# Designing an antibody Fv against a Virgisporangium response regulator receiver protein

Target sequence (residues named without a prefix): MSRIVTMDGSPELAAELADVLPRQWRMSTDDPRWVDAIVLVRPDRMRVKRTRAEYPDTPILALVDHDAPVAEVVGVLEAGADACVRDGRPDLVGDHLRAYSGNTPRRFSAA

Starting Fv (heavy chain H: and light chain L:, each numbered sequentially): VH: QVQLQQSGAELVKPGASVKLSCKASGYGSTKGPINWVRQRPEQGLEWIGWIVLPNGEAQYNEKFKGKATLTTDTSSSTAYMQLSRLTSEDSAVYFCARYRLVSVLGYWGQGTLVTVSA VL: DIVMTQSPATLSVTPGDRVSLSCRASQSISNKLHWYQQKSHESPRLLIKYSKTLASGIPSRFSGSGSGSDFTLSINSVEPEDVGVYYCQNDLQDPPTFGAGTKLELK

A model of the two together, with the target as the first chain:
Amino acid sequence: MSRIVTMDGSPELAAELADVLPRQWRMSTDDPRWVDAIVLVRPDRMRVKRTRAEYPDTPILALVDHDAPVAEVVGVLEAGADACVRDGRPDLVGDHLRAYSGNTPRRFSAA
Amino acid sequence: QVQLQQSGAELVKPGASVKLSCKASGYGSTKGPINWVRQRPEQGLEWIGWIVLPNGEAQYNEKFKGKATLTTDTSSSTAYMQLSRLTSEDSAVYFCARYRLVSVLGYWGQGTLVTVSA
Amino acid sequence: DIVMTQSPATLSVTPGDRVSLSCRASQSISNKLHWYQQKSHESPRLLIKYSKTLASGIPSRFSGSGSGSDFTLSINSVEPEDVGVYYCQNDLQDPPTFGAGTKLELK
């Protein structure tokens, strides 16, 4: 069964990613019944927080600019992103999606 | 695929309180934030805040703290907004709305008219 | 709060006209600008997200342009059912803020 990714904040990057998605992944086109991963482009902390509130168990990947301050990176992770990636090139995003394909949540922490 | 049904119009006196409801139905309707938006005549739209149905987590526009209180009833998939100490400036249509996808308010209730009149 | 200023307040048109509605933010909001249509006695309806992207089911006569602080909603050939109020919304940061709207009406 196909895995669904949705991307918010950059229609251009979404189009680029859709052309190179890993085989089992599909980019959402509109309001899917479910999503298996969410990519947020340059989100503020509140965007991450409300996305986590709507999708408590779904992987959230935050893309930030190459030169984003460490405080911004920490902020989006504290708000609920599972990972933060500088320079959200399609190949880097694809690599993270492959990591999620194993049905294993990235949040295995016992702490 | 999400439907939001709001309670009926309210006519109230200055100084009173009113509690509005928004019932969510459809797939995924019980998990994400319910937003509240005020529309006063000739003044456009104002975001009041949101509340998450399962756990009651809420965020408010600072402008509405002390005026609006958001609560939920998880068993009925209903969000509530209480407006307190009403004045004529609170007369408006109040909408509830949900995000379509992660970022855009694409599902709206039908609105509840609140009229504050002596 | 980011102030969104829409102009004109009212626009009177004839079917078939090409029209443009202006929205300006008090600071740069990048592309995080959405447009809504509200017909009389109805709820708002999403038209355009992220300045330029048409929402699903919206006719192609609608288009959006701009980035930063200046944005435009265009209707290539106005139809009678386009009558209503059009709102822009800032989505850069909390609180999201809306313009006061542009009322589109027929002559």
């Amino acid at each position: 069964m196909s895995r669904i990714v949705t991307m918010d904040g950059s229609p251009e990057l979404a189009a680029e990613l859709a052309d190179v998605l890993p085989r089992q992944w599909r980019m959402s086109t509109d309001d899917p019944r479910w999503v298996d991963a969410i990519v947020l482009v340059r989100p503020d902390r509140m965007r991450v927080k409300r996305t986590r509130a709507e999708y408590p168990d779904t992987p959230i990947l935050a893309l930030v600019d190459h030169d984003a301050p460490v405080a911004e990176v920490v902020g989006v992770l504290e708000a609920g992103a599972d990972a933060c990636v500088r320079d959200g090139r399609p190949d880097l995003v694809g690599d993270h999606l492959r990591a999620y394909s194993g049905n294993t949540p990235r949040r295995f922490s016992a702490a | 695929q999400v439907q939001l049904q709001q309670s009926g119009a309210e006519l109230v006196k200055p100084g009173a309180s009113v509690k509005l409801s928004c019932k969510a139905s459809g797939y995924g309707s019980t998990k994400g934030p319910i937003n509240w938006v005020r529309q006063r005549p000739e003044q456009g739209l104002e975001w009041i805040g949101w509340i998450v149905l399962p756990n009651g987590e809420a965020q408010y526009n600072e402008k509405f703290k002390g005026k609006a209180t958001l609560t939920t009833d998880t068993s009925s998939s209903t969000a509530y907004m209480q407006l307190s100490r009403l004045t004529s400036e609170d007369s408006a249509v109040y909408f509830c709305a949900r995000y379509r996808l992660v970022s855009v308010l694409g599902y709206w209730g039908q609105g509840t008219l609140v009229t504050v009149s002596a | 709060d980011i102030v969104m200023t829409q102009s004109p307040a009212t626009l009177s048109v004839t079917p078939g006209d090409r029209v443009s509605l202006s929205c300006r933010a008090s600071q740069s909001i990048s592309n995080k600008l959405h447009w809504y249509q509200q017909k009389s006695h109805e709820s708002p309806r999403l038209l355009i997200k992220y300045s330029k992207t048409l929402a699903s089911g919206i006719p192609s006569r609608f288009s959006g342009s701009g980035s930063g602080s200046d944005f435009t909603l265009s209707i290539n050939s106005v139809e009678p059912e386009d009558v209503g109020v059009y709102y822009c919304q800032n989505d850069l940061q909390d609180p999201p803020t809306f313009g006061a709207g542009t009322k589109l009406e027929l002559k």

The structures and binding effects described here are a prediction model's estimates, and none has been measured.

## Around target Asp8 and the light-chain loops

Q: What happens with H:Ser103 to Gly and L:Tyr50 to Phe?

A: The pair is expected to reduce affinity. Both original side chains, in CDR-H3 and CDR-L2, hydrogen-bond to target Asp8, and both replacements remove the hydroxyl responsible. L:Phe50 still rests against Asp8 and Gly9, and L:Lys32 gains a salt bridge to Asp8, but apparently this does not compensate. The starting design remains the parent sequence.

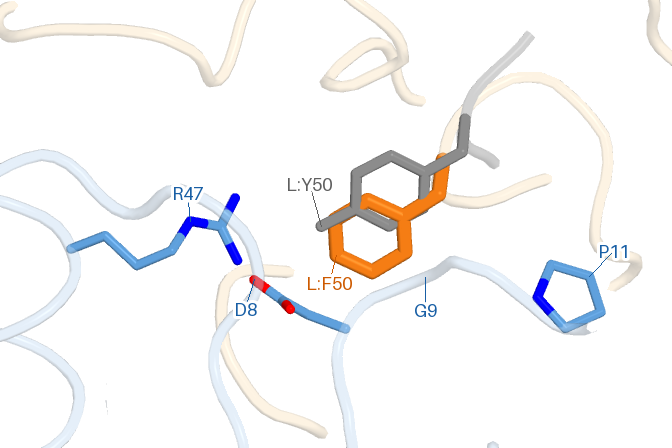
L:Tyr50 to Phe near target Asp8, Gly9 and Pro11, with the old side chain gray, the new one orange and target residues blue. In every panel, a dashed line is a polar contact in that particular model; some don't hold up in repeat predictions, and the text doesn't count them.

Q: How do H:Val102 to Trp and H:Ser103 to Arg fare?

A: Computed binding goes down sharply. These CDR-H3 neighbors originally meet Asp8 through packing and a hydrogen bond. The variant has no reliable docked structure, so crowding by the larger side chains is only a plausible explanation.

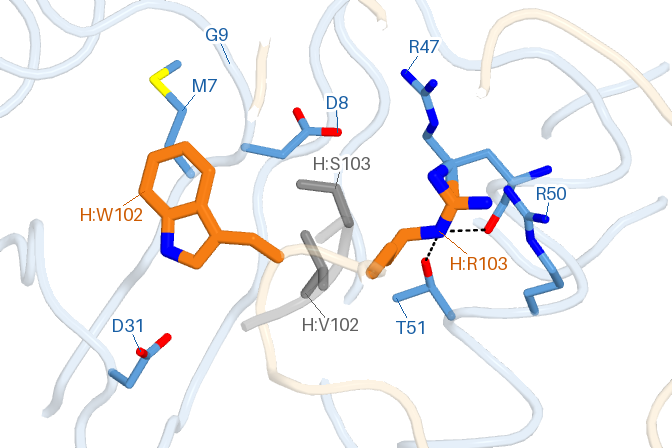
H:Val102 to Trp and H:Ser103 to Arg near target Asp8, Arg47 and Arg50.

Q: What about L:Ser56 to Gly with L:Asp94 to Glu?

A: The ranking is essentially unchanged, and the parent sequence stays. In CDR-L2, glycine trades serine's packing on Asp30 for a backbone hydrogen bond. In CDR-L3, glutamate keeps the charge and lies against Met46 as aspartate does.

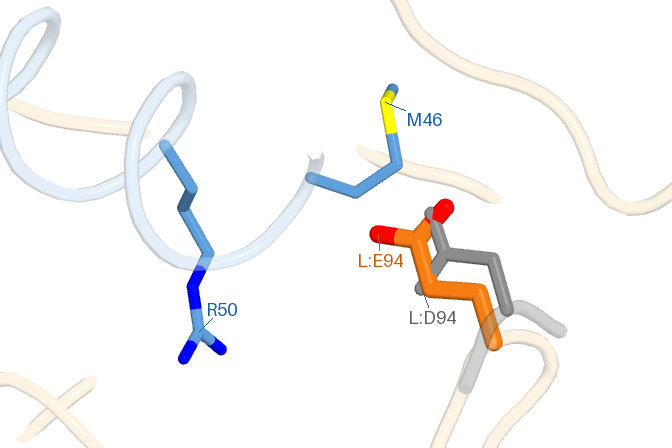
L:Asp94 to Glu beside target Met46 and Arg50.

## CDR-H3 and the target's Asp30–Asp31 loop

Q: What follows from H:Leu101 to Arg and H:Tyr107 to Ser?

A: This variant comes out behind in the prediction. Leucine lies against Asp30 and Asp31, whereas arginine hydrogen-bonds to Thr6 and the Asp30 backbone. However, H:Ser107 loses tyrosine's hydrogen bond and packing with Asp31. The salt bridges from H:Arg98 to Glu54 and H:Arg100 to Asp30 also disappear, and these losses probably outweigh the gains.

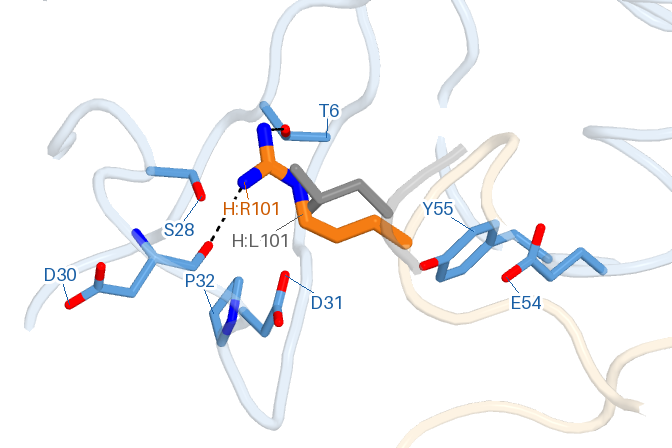
H:Leu101 to Arg among target Thr6, Asp30, Asp31 and Pro32.

Q: Where do H:Leu101 to Val and L:Asp91 to Arg leave the design?

A: It ranks much worse, and its placement on the target becomes uncertain. Valine shortens the side chain facing Asp30 and Asp31. L:Asp91, in CDR-L3, forms a salt bridge with Arg47, so reversing its charge likely creates repulsion, though the trial cannot separate the two effects.

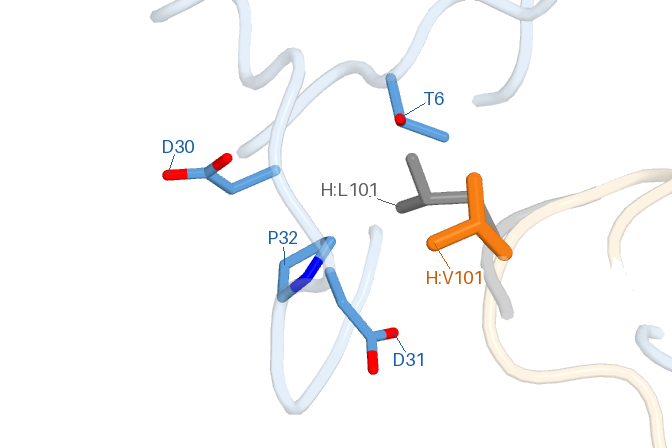
H:Leu101 to Val near target Asp30 and Asp31.

Q: What do H:Leu101 to Asn and H:Val102 to Met do?

A: Predicted affinity increases, and this becomes the parent sequence. Where leucine only packs, asparagine hydrogen-bonds to Asp30 and the Asp31 backbone, a sensible match for a polar loop. Valine rests on Asp8, but the longer methionine reaches Thr6, Ile38 and Tyr55, while its backbone hydrogen-bonds to Arg50. Either replacement could account for the gain, which comes despite losing the H:Arg98 salt bridge.

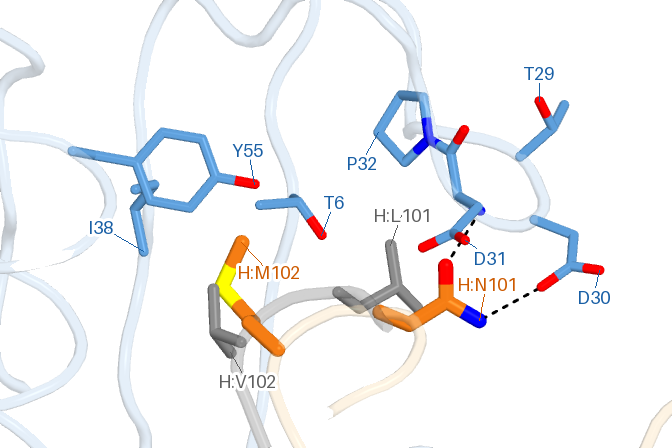
H:Leu101 to Asn and H:Val102 to Met with target Thr6, Asp30, Asp31, Ile38 and Tyr55.

## The target helix around Arg50 and its neighboring surfaces

Q: What is the effect of H:Pro33 to Tyr with L:Asp91 to Gln?

A: A large drop in affinity is predicted, with no dependable binding geometry. The compact CDR-H1 proline sits against Glu54, where tyrosine may not fit. Glutamine, being neutral, cannot maintain the salt bridge to Arg47. Either could be responsible.

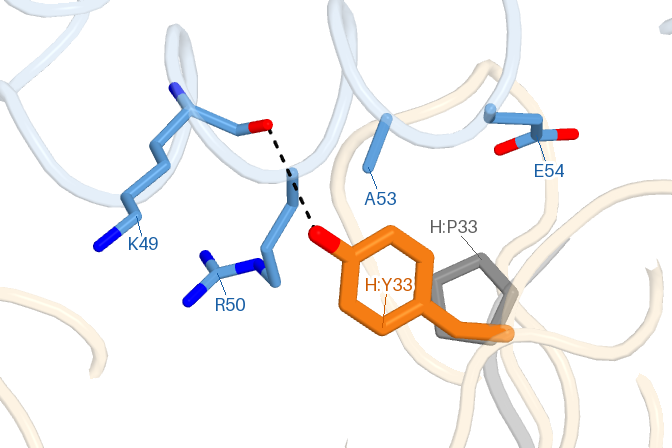
H:Pro33 to Tyr beside target Arg50, Ala53 and Glu54.

Q: How does the design respond to H:Glu57 to Asp and H:Ser103 to Arg?

A: It falls far behind in the prediction, and no trustworthy complex emerges. H:Glu57, in CDR-H2, only grazes Lys49 and Ala53, while H:Ser103 hydrogen-bonds to Asp8. Both variants carrying H:Arg103 fare badly, suggesting that its bulk is unwelcome despite the acidic partner, although it is never tried alone.

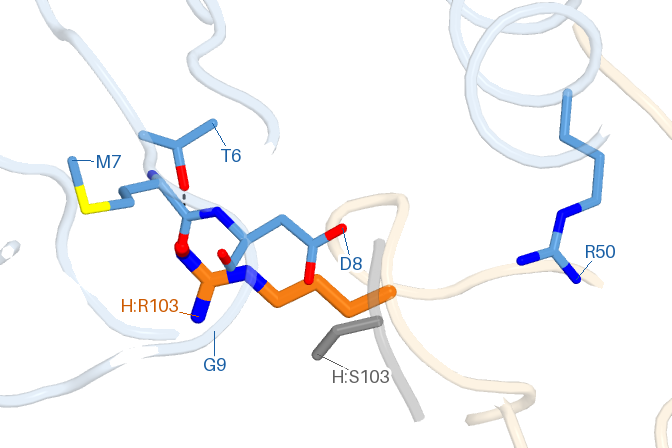
H:Ser103 to Arg near target Asp8 and Arg50.

Q: And H:Gly32 to Leu with H:Met102 to Asn?

A: Computed binding goes down steeply. Leucine adds bulk in CDR-H1 where glycine just brushes Glu54. Asparagine puts a short polar group where methionine packs against Thr6, Ile38 and Tyr55. Losing that packing is a reasonable suspect, but the modelled complex is too uncertain to show it.

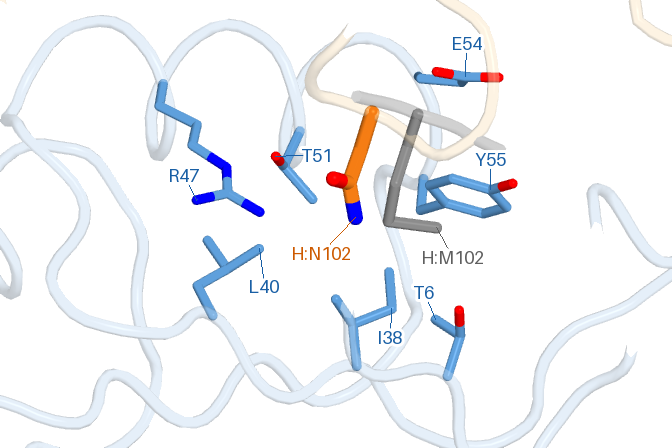
H:Met102 to Asn near target Thr6, Ile38 and Tyr55.

Q: What comes of H:Gln59 to Trp and H:Arg100 to His?

A: Predicted affinity holds about level, so neither is kept. CDR-H2 position 59 shifts its packing from Lys49 to Met46. Histidine gives up the Asp30 salt bridge and leans on Asp31. H:Asn101 exchanges Asp30 for Thr6, and H:Arg98 regains Glu54, so gains and losses seem to cancel.

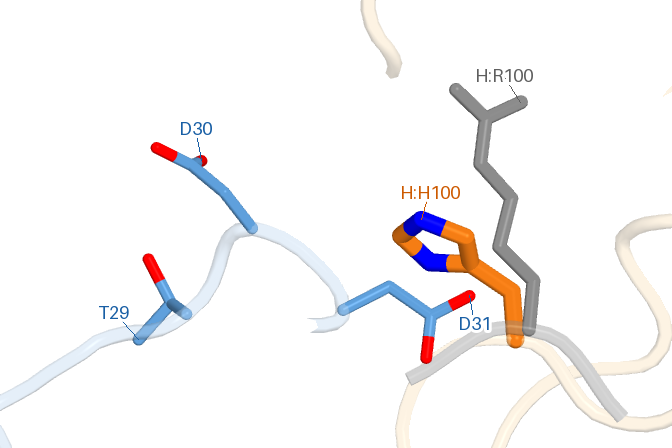
H:Arg100 to His beside target Asp30 and Asp31.

Q: What results from H:Tyr99 to Leu and L:Tyr50 to Asn?

A: The pair is expected to reduce affinity greatly. H:Leu99 still packs against Arg50 but cannot make tyrosine's hydrogen bond. L:Asn50 retains contact with Pro11 while losing the hydrogen bonds to Asp8 and the Gly9 backbone. Tyrosine's combination of a broad ring and a hydroxyl probably matters at one or both sites.

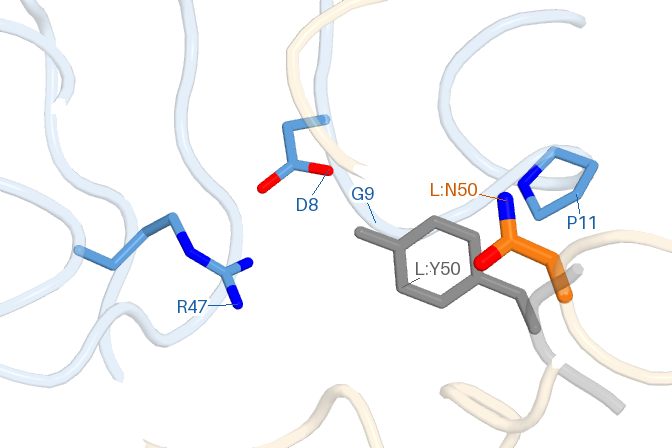
L:Tyr50 to Asn near target Asp8, Gly9 and Pro11.

Q: What does H:Gln59 to Asp do alone?

A: It ranks worse. Glutamine packs against Lys49, whereas the shorter aspartate only skims Met46 and forms no salt bridge with the lysine. H:Asn101 also loses its hold on Asp30. Reach may count for more here than opposite charge.

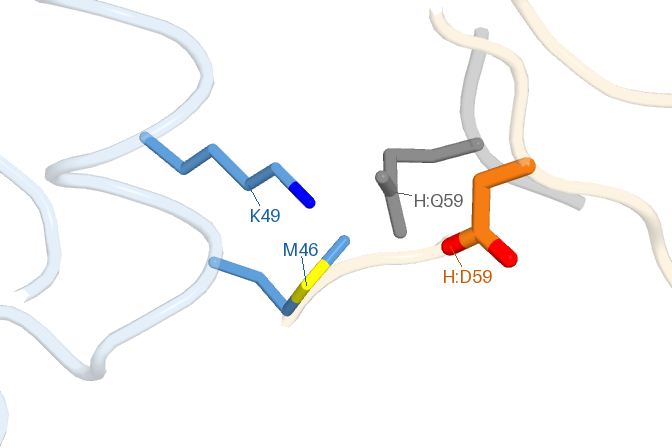
H:Gln59 to Asp near target Met46 and Lys49.

## The CDR-H3 tip and the surrounding loops

Q: How does H:Asn101 to Gly compare with the parent sequence?

A: Predicted affinity decreases. The hydrogen bonds to Asp30 and Asp31 vanish, leaving only glancing contacts. Nearby, H:Met102 leaves Tyr55 and H:Ser103 releases Asp8. This single replacement shows that asparagine contributes relative to glycine, perhaps by steadying the loop as well as bonding to the target.

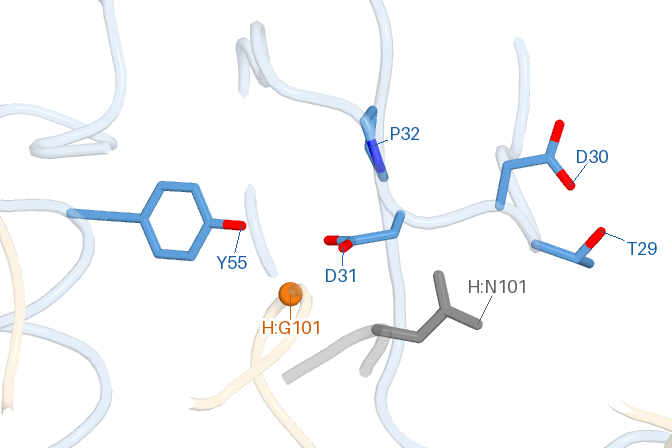
H:Asn101 to Gly beside target Asp30, Asp31 and Tyr55.

Q: What happens with H:Leu53 to Ile and L:Asn31 to Ser?

A: The pair comes out ahead in the prediction and both enter the parent sequence. Neither residue at CDR-H2 position 53 makes lasting target contact. In CDR-L1, asparagine skims Gly9, Pro11 and Glu12, and serine only Glu12. Elsewhere the H:Arg98 salt bridge returns, while H:Tyr99 loses its hydrogen bond to Arg50. The contacts do not clearly explain the gain.

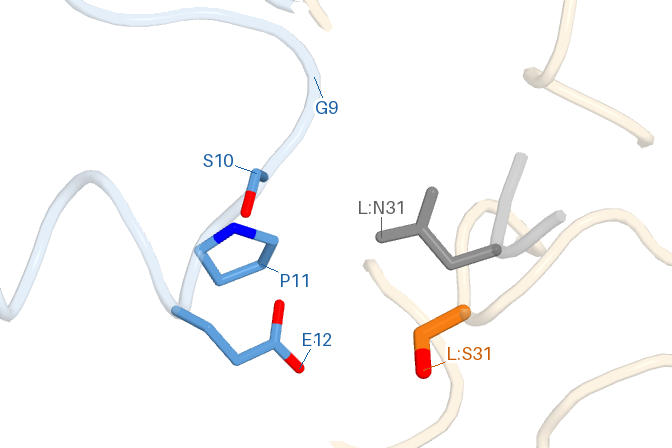
L:Asn31 to Ser near target Gly9, Pro11 and Glu12.

Q: What is the outcome of H:Gly32 to His?

A: Computed binding hardly moves, and glycine stays. Histidine turns a marginal contact with Glu54 into packing and a hydrogen bond, and H:Tyr27 gains contacts along target Pro32 to Trp34. Yet H:Arg98 loses its salt bridge to Glu54, so the glutamate may simply be swapping partners.

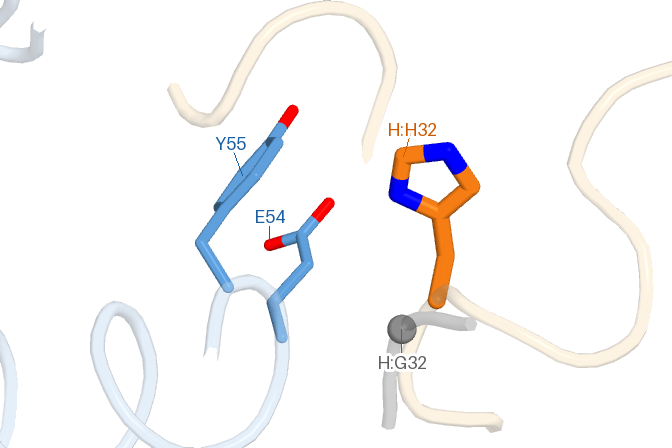
H:Gly32 to His beside target Glu54 and Tyr55.

Q: What about H:Met102 to Leu?

A: This replacement is expected to enhance affinity and is kept. Leucine preserves the packing on Asp8 and Tyr55 and the backbone hydrogen bond to Arg50, while trading Thr6 and Ile38 for Thr51. Its branched, less flexible side chain may fit more snugly against the helix.

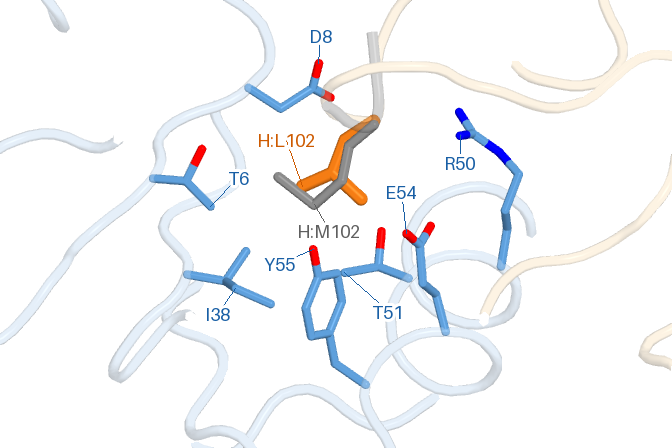
H:Met102 to Leu among target Thr6, Asp8, Ile38, Arg50, Thr51 and Tyr55.

## The interface as a whole

The best design carries H:Leu53 to Ile, H:Leu101 to Asn, H:Val102 to Leu and L:Asn31 to Ser. It ranks far better than the start, and its interface is predicted with confidence.

Final Fv: VH: QVQLQQSGAELVKPGASVKLSCKASGYGSTKGPINWVRQRPEQGLEWIGWIVIPNGEAQYNEKFKGKATLTTDTSSSTAYMQLSRLTSEDSAVYFCARYRNLSVLGYWGQGTLVTVSA VL: DIVMTQSPATLSVTPGDRVSLSCRASQSISSKLHWYQQKSHESPRLLIKYSKTLASGIPSRFSGSGSGSDFTLSINSVEPEDVGVYYCQNDLQDPPTFGAGTKLELK

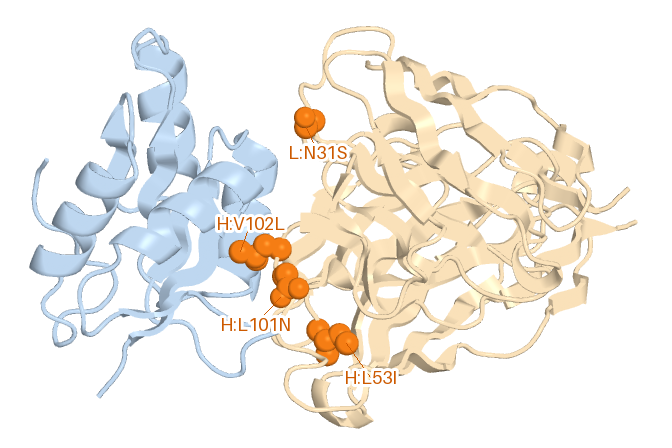
The final complex, with the target pale blue, the binder pale orange and side chains that differ from the start as orange spheres.

Q: What does this target want from a binder?

A: The predictions favor a CDR-H3 that is polar toward the acidic loop and hydrophobic toward the helix. The clearest evidence supports H:Asn101, hydrogen-bonding to Asp30 and Asp31, and the medium-sized aliphatic H:Leu102, packed against Asp8, Thr51 and Tyr55.

Around these, the favored design keeps L:Tyr50 bonding to Asp8 and Gly9, H:Tyr99 against Arg50, and H:Tyr107 bonding to Asp31. Acidic L:Asp91 and L:Asp94 meet Arg47, with the latter also reaching Arg50. H:Arg98 and H:Arg100 pair with Glu54 and Asp30, although these bridges appear exchangeable for other contacts.

The predictions disfavor glycine at H:101 and aspartate at H:59. With less certainty, because the replacements come in pairs, they also argue against arginine at H:103, tryptophan or asparagine at H:102, tyrosine at H:33, removing the charge of L:Asp91, and replacing the interface tyrosines.